# Fitting a minibinder to ribosomal protein L30

A proline lies amid histidines, arginines and lysines in a loop of 50S ribosomal protein L30 from Candidatus Micrarchaeota, forming a nonpolar patch on a positively charged surface. An 81-residue minibinder, whose five strands faced this site, was edited in successive trials, each made on the best design so far, the incumbent. All structures and outcomes came from prediction, and no binding was measured.

Target sequence: MKKRILNNKLVAVVRIRGTVNVRGDITETLKRLNLKRVSNCTVIKVNDSYDGMLKKCSDYVAFGEVDEPTLTKLLERHAKGFTAKEIIEGKYDAEKFAACIPFRLHPPRHGYKSTKRNVSQGGSLGYMGPKINELLGRMV

Starting binder: DYVYIYEDEDEVIFEKETENFFIDMEFGKKSGKIEINVFLYEVSKEVLEEVMETVNNVIREWEERYGVKNPPTIIYIELVQ

Co-folded model of the target and the binder:
Amino acid sequence: MKKRILNNKLVAVVRIRGTVNVRGDITETLKRLNLKRVSNCTVIKVNDSYDGMLKKCSDYVAFGEVDEPTLTKLLERHAKGFTAKEIIEGKYDAEKFAACIPFRLHPPRHGYKSTKRNVSQGGSLGYMGPKINELLGRMV
Amino acid sequence: DYVYIYEDEDEVIFEKETENFFIDMEFGKKSGKIEINVFLYEVSKEVLEEVMETVNNVIREWEERYGVKNPPTIIYIELVQ
């Protein structure tokens, strides 16, 4: 089962869909991820709890392993005082970093295209793997 | 400019982007709710008027097309820095 392959990985999560059909438990999960509004972005080191949260809200977010160049761009704009290397290596003040979350991104230029479809159907929802970095590059 | 329209059995989505703004509008067919997310790249009377005209026209179309009256609506407006 591949559901735990993201554990200990640094993952960016961005909220794509709004609240119009969202169940209350999914809303609570999105709140716990600091993804209260469309285009909010969080960066997490995935553990079993986060893995379960990502699965629960996968129809509302896009997520994947964030690379160092993309993380650098995010931090330069939204979390000044942190370098991507510090975050990747886990050598940073977690409370100070948490105070910078969520990153309030703008929607990607030219939109999301097929916001209701998952990646296997040609959309953006759910696990994007490394393609999350291309999406984030259009949002910073 | 960019316009995107999507519909399935559960919801309707309208998105419009110009050089001055991005509007995302979502209607839940089951919940009857509308959520509107506006991202302003420029703040001016003219931009705000265009945004509100767009929003009002889409709401009117959805009310007529889907047979809803005064749907519960929330709007978020953000300045993009």
């Amino acid at each position: 089962m591949k559901k735990r392959i993201l554990n200990n990985k640094l993952v960016a999560v961005v909220r794509i869909r709004g609240t119009v059909n969202v169940r209350g438990d999914i809303t609570e999960t999105l709140k716990r991820l600091n993804l209260k509004r469309v285009s909010n972005c969080t960066v997490i080191k995935v553990n079993d709890s986060y893995d379960g949260m990502l699965k629960k809200c996968s129809d509302y977010v896009a997520f994947g392993e964030v690379d160092e160049p993309t993380l650098t761009k995010l931090l330069e704009r939204h979390a000044k005082g942190f370098t991507a290397k510090e975050i990747i290596e886990g050598k940073y003040d977690a409370e100070k970093f948490a105070a910078c979350i969520p990153f309030r991104l703008h929607p990607p230029r030219h939109g999301y295209k097929s916001t209701k479809r998952n990646v296997s159907q040609g959309g953006s929802l759910g696990y994007m793997g490394p393609k999350i970095n291309e999406l984030l590059g259009r949002m910073v | 400019d960019y316009v995107y329209i999507y519909e399935d059995e559960d919801e309707v989505i309208f998105e419009k982007e110009t050089e001055n703004f991005f509007i995302d509008m979502e209607f839940g067919k089951k919940s009857g709710k509308i959520e509107i997310n506006v991202f302003l790249y420029e703040v001016s009377k003219e931009v705000l008027e265009e945004v509100m005209e767009t929003v009002n026209n889409v709401i009117r179309e959805w009310e007529e097309r889907y047979g809803v009256k005064n749907p519960p609506t929330i709007i978020y407006i953000e300045l993009v820095q």

## 1. Y6R

Computed binding went up with Y6R. On the binder's first strand, tyrosine had lacked a steady partner, whereas arginine lay against target R117. The added contact may have outweighed the repulsion between like charges, although contacts elsewhere changed too. The edit was kept.

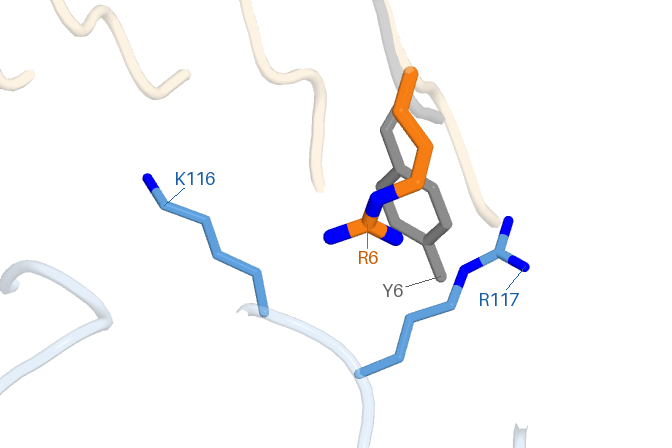
Y6R beside target K116 and R117, with the old side chain gray, the new one orange and target residues blue. Throughout, dashed lines are the polar contacts of just the one model drawn; the discussion ignores those that don't recur across predictions.

## 2. E9Y+D10Y+V80M

E9Y+D10Y+V80M was predicted to boost binding, and all three edits were carried forward. Binder loop position 9 still had no steady contact, position 10 retained its backbone hydrogen bond to target N21, and methionine replaced valine against target H106. These similar contacts did not explain the gain or single out an edit.

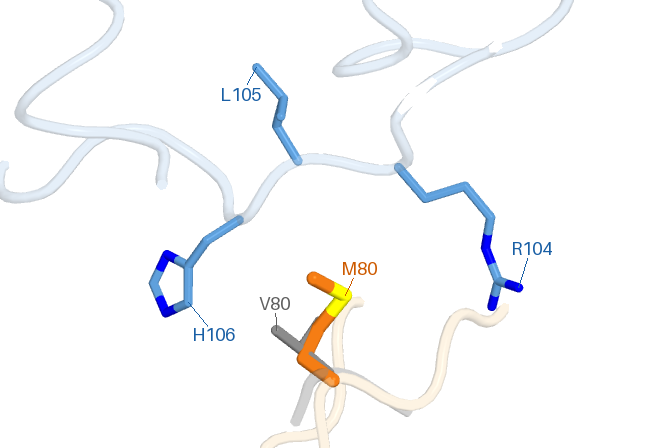
V80M near target R104, L105 and H106.

## 3. R6Y+E15R+F22H

Predicted affinity decreased with R6Y+E15R+F22H, so the incumbent stayed. Binder position 6 switched from target R117 to K116. On strand 2, E15 had hydrogen-bonded to the backbone of target Y112 and K113, but arginine turned to T115. On strand 3, F22 had covered target P107, G111 and Y112, while histidine reached only P107. Any of these changes could have contributed.

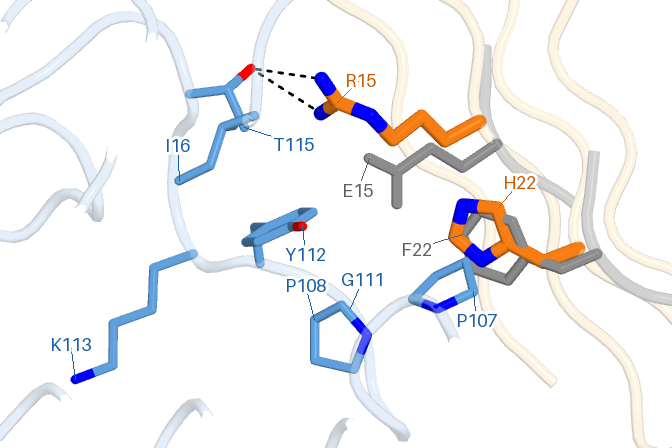
E15R and F22H among target P107, G111, Y112, K113 and T115.

## 4. N37E

N37E was predicted to be very harmful and was dropped. The asparagine on binder strand 4 had rested against target V38, and with glutamate the binder could not be placed reliably. A longer, charged side chain may fit poorly beside that valine, even on a positive target.

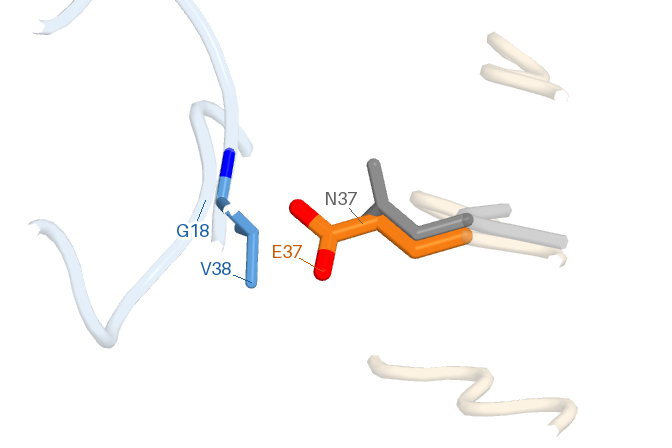
N37E laid onto the earlier pose, near target G18 and V38.

## 5. E26I+S31L+F39W

With E26I+S31L+F39W, computed binding went down steeply, and the set was discarded. Binder E26 had formed a salt bridge with target K116 and a hydrogen bond to the G18 backbone. Binder S31 had bonded to the backbone of target V20, and F39 had lain against target S39 and P107. No dependable pose emerged, leaving lost polar bonds and tryptophan's bulk as possible causes.

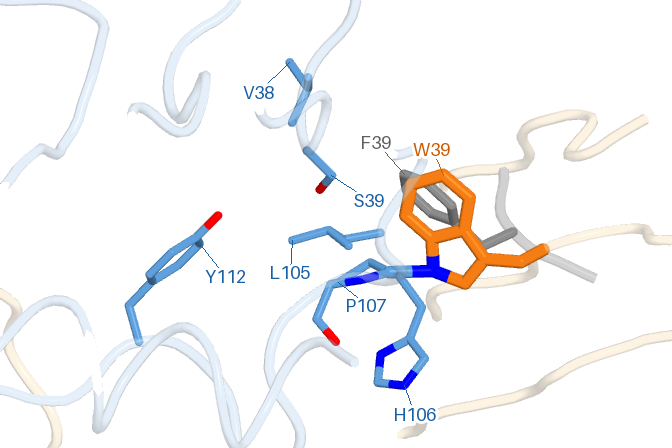
F39W with target V38, S39, H106 and P107.

## 6. Y10D+F22H+G28F

Y10D+F22H+G28F was predicted to diminish binding and was not kept. Binder position 10 lost its backbone bond to target N21, and H22 again held P107 without G111 or Y112. Binder F28 met target V20 more fully than glycine had, apparently without offsetting the losses. Histidine had now appeared in two setbacks, but never alone.

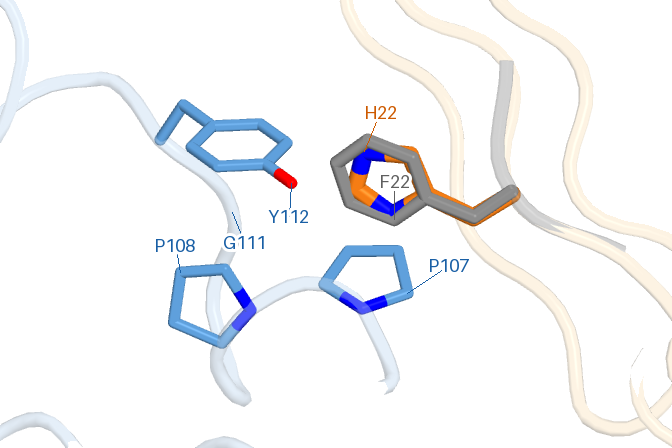
F22H beside target P107, P108, G111 and Y112.

## 7. E78S

E78S was predicted to be harmless but no improvement, so the incumbent remained. On binder strand 5, salt bridges to target R37 and R104 gave way to a serine hydrogen bond to R37, and binder I77 gained a backbone bond to the same arginine. Either these bonds compensated or the salt bridges had been worth little.

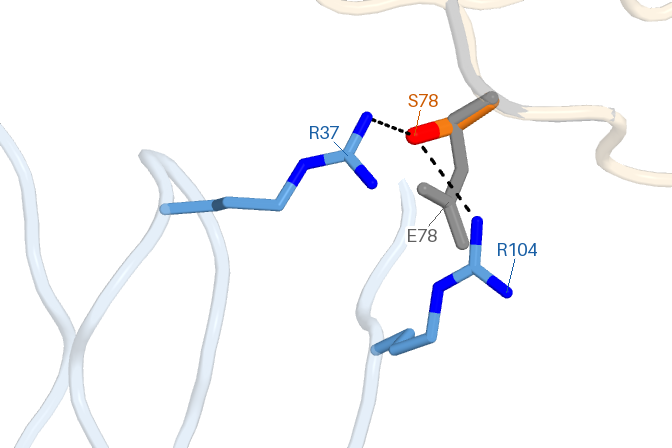
E78S with target R37 and R104.

## 8. R6M+E15W+Y76E

Computed binding went down for R6M+E15W+Y76E, which was set aside. Binder position 6 left target R117 and only grazed K116. Binder W15 lay against target Y112 and K116 but lacked glutamate's bonds to the backbone, while E76 added a salt bridge to target R37. Contacts lost by binder Y2 and Y4 may also have mattered.

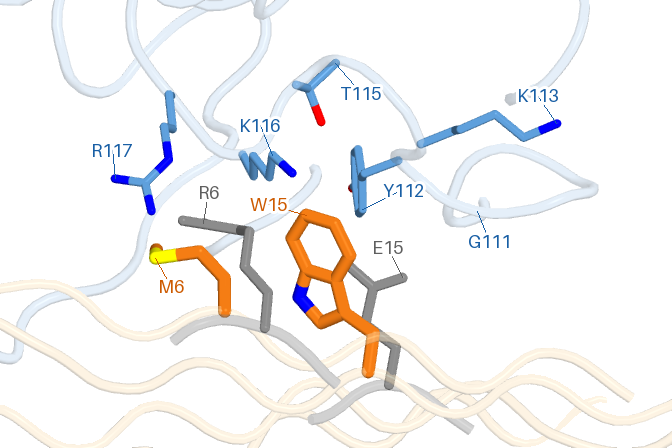
E15W and R6M near target Y112, K113, K116 and R117.

## 9. Y4R

Y4R caused a large decrease in predicted affinity and was rejected. The tyrosine on binder strand 1 had leaned on target K113. Arginine instead paired with target D59 in a shifted pose, and binder Y2 lost target H110, G111 and K113. A new salt bridge can evidently come at the expense of the surrounding interface.

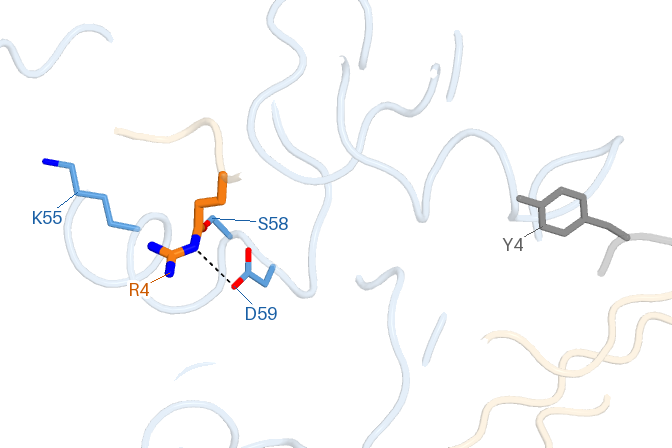
Y4R near target K55, S58 and D59, with the old binder laid onto the new pose.

## 10. Y2L+K33L+E35Y

Y2L+K33L+E35Y was predicted to diminish binding greatly, leaving the incumbent in place. Binder Y2 had spanned target H110, G111 and K113, K33 had touched target V20, and E35 had hydrogen-bonded to target T19. The variant's placement was too uncertain to read new contacts. Disturbing both target loops at once may have cost too much.

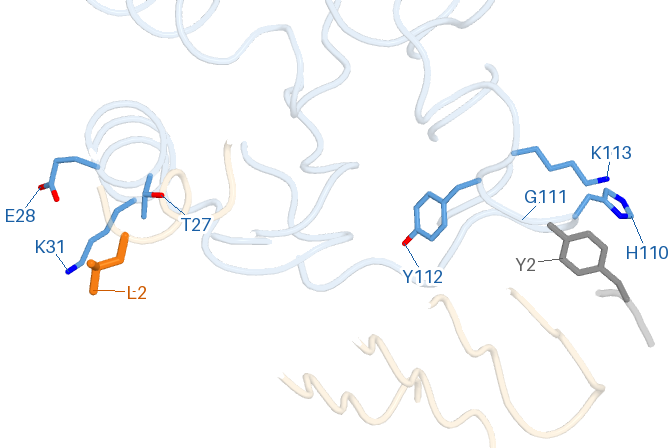
Y2L laid onto the earlier pose, near target H110, G111, Y112 and K113.

## 11. F22Y

Predicted affinity hardly changed with F22Y, and phenylalanine was retained. The binder's new ring kept target P107 but lost G111 and Y112. Histidine had lost those same contacts, so that loss alone probably did not explain trials 3 and 6.

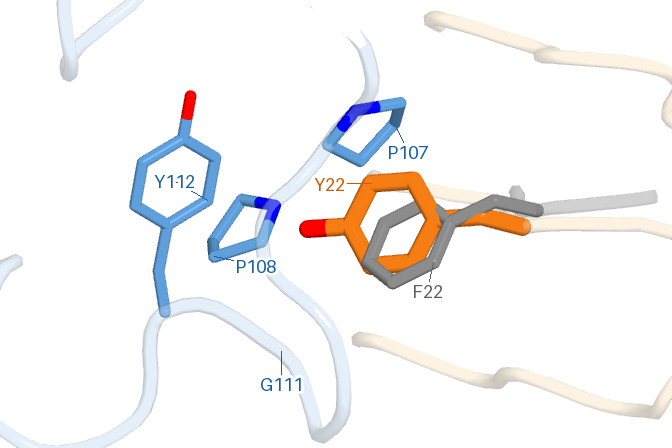
F22Y beside target P107, P108, G111 and Y112.

## 12. R6Y

R6Y was predicted to be helpful and gave the new incumbent. The restored tyrosine rested against target R117 without charge repulsion, and binder Y4 gained a hydrogen bond to R117. Since trial 1 had favored the opposite swap, the preference may depend on the edits from trial 2, or reflect variability in the predictions.

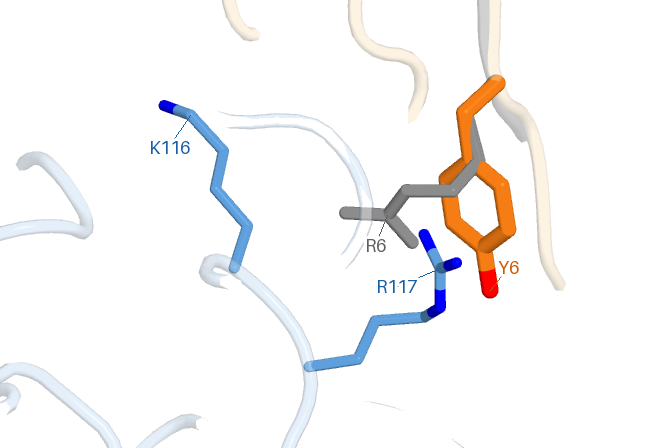
R6Y next to target K116 and R117.

## 13. I34E

I34E sent computed binding sharply down and was discarded. Isoleucine on binder strand 4 had only brushed target V20, and glutamate found no steady partner. Yet the pose moved, and binder Y2 lost its packing on the target loop. The isoleucine may support the binder's own fold, where a charge would be disruptive.

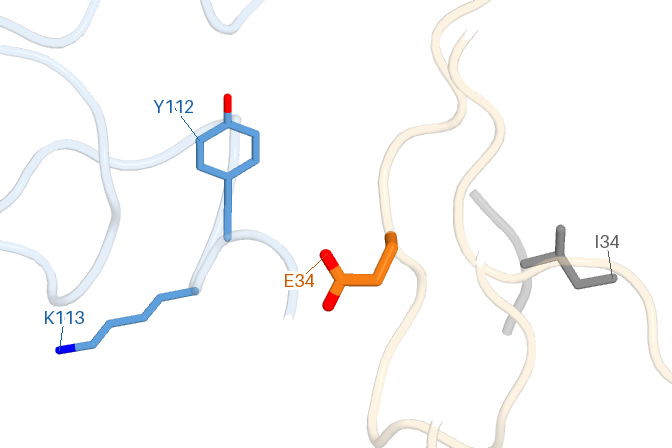
I34E with target Y112 and K113, the old binder laid onto the new pose.

## 14. D24I+Y76E+M80V

Computed binding stayed about level with D24I+Y76E+M80V, and the incumbent stood. Binder position 24 traded a salt bridge to target K116 for nonpolar contact with P107. Binder E76 gained a salt bridge to target R37, and V80 still touched H106. Binder Y2 and Y4 lost contacts, so gains and losses may have cancelled.

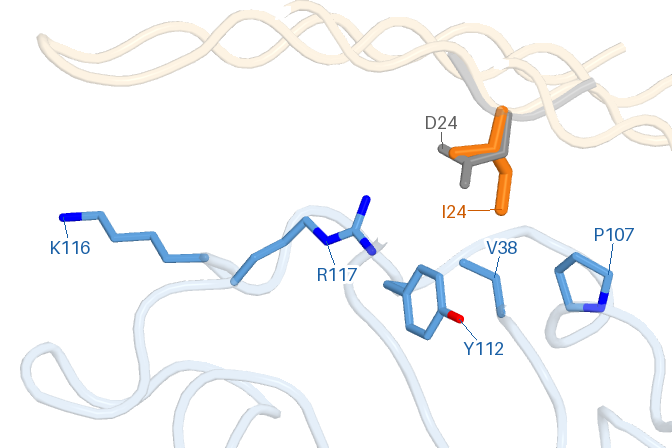
D24I among target V38, P107, Y112 and K116.

## 15. E11Q

E11Q was predicted to be harmful and was not adopted. Removing the charge on binder strand 2 replaced a salt bridge to target R17 with a hydrogen bond to the I16 backbone, and the binder shifted. Because the two side chains are similar in size, the charge probably helped set the pose.

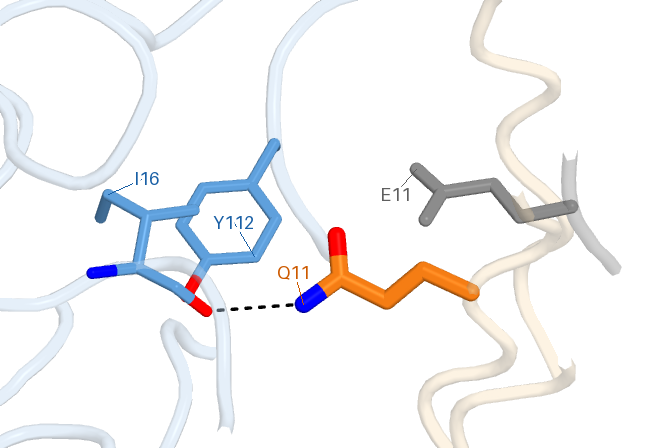
E11Q with target I16 and Y112, the old binder laid onto the new pose.

## 16. F39L

Predicted affinity decreased greatly with F39L, so phenylalanine stayed. Leucine on binder strand 4 kept target P107 but no longer reached S39, and binder N37 lost target V38. A broad, flat ring seems to fill this space better than a smaller, branched side chain.

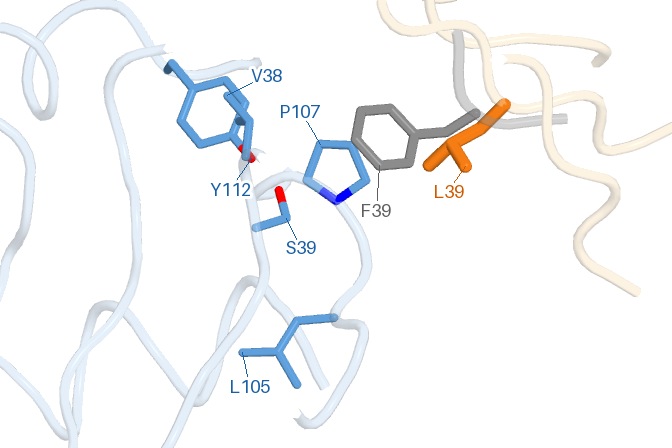
F39L near target V38, S39 and P107.

## 17. N37R

N37R was predicted to be severely harmful and was rejected. Binder N37 had sat against target V38, whereas the arginine variant had no trustworthy pose. Both charges had now fared badly here, suggesting a need for a compact, neutral side chain.

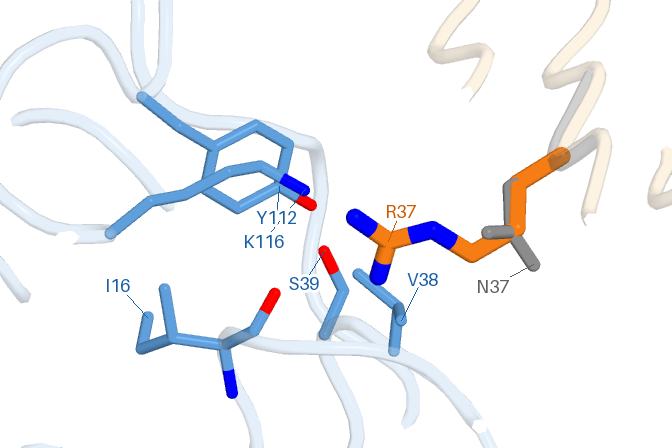
N37R laid onto the earlier pose, near target I16, V38, S39 and Y112.

## The final design and what the predictions favored

The incumbent from trial 12 was the best overall, with much higher predicted affinity than the start and a confidently modelled interface. Position 6 had returned to tyrosine, so the net change was E9Y+D10Y+V80M, whose separate effects remained unresolved.

Final binder: DYVYIYEDYYEVIFEKETENFFIDMEFGKKSGKIEINVFLYEVSKEVLEEVMETVNNVIREWEERYGVKNPPTIIYIELMQ

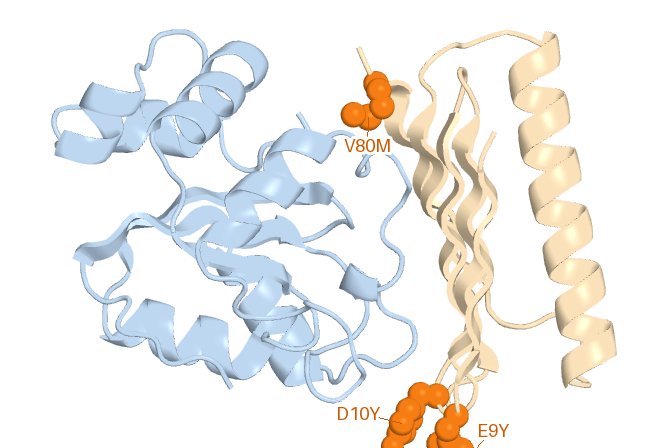
The final complex, with the target pale blue, the binder pale orange and side chains that differ from the start as orange spheres.

The predictions favored aromatic binder residues along the target loop and helix from H106 to R117. Single edits supported F39 against target S39 and P107, Y4 against K113 and, in the final background, Y6 against R117. Binder position 22 accepted phenylalanine or tyrosine. They also favored a compact, neutral N37 beside target V38, an acidic E11 facing target R17, and a hydrophobic I34.

Binder Y2, E15, E26, S31 and E35 supplied hydrogen bonds to the target backbone and appeared worth keeping, though they were edited only in groups. The salt bridges of binder E78 were replaceable, as was that of D24 within one combination.

The changes to avoid in the binder were long charged side chains at 37, glutamate at 34, arginine at 4, leucine at 39 and loss of the charge at 11. Even on this positive surface, the predictions favored an acidic residue only where it suited the local site.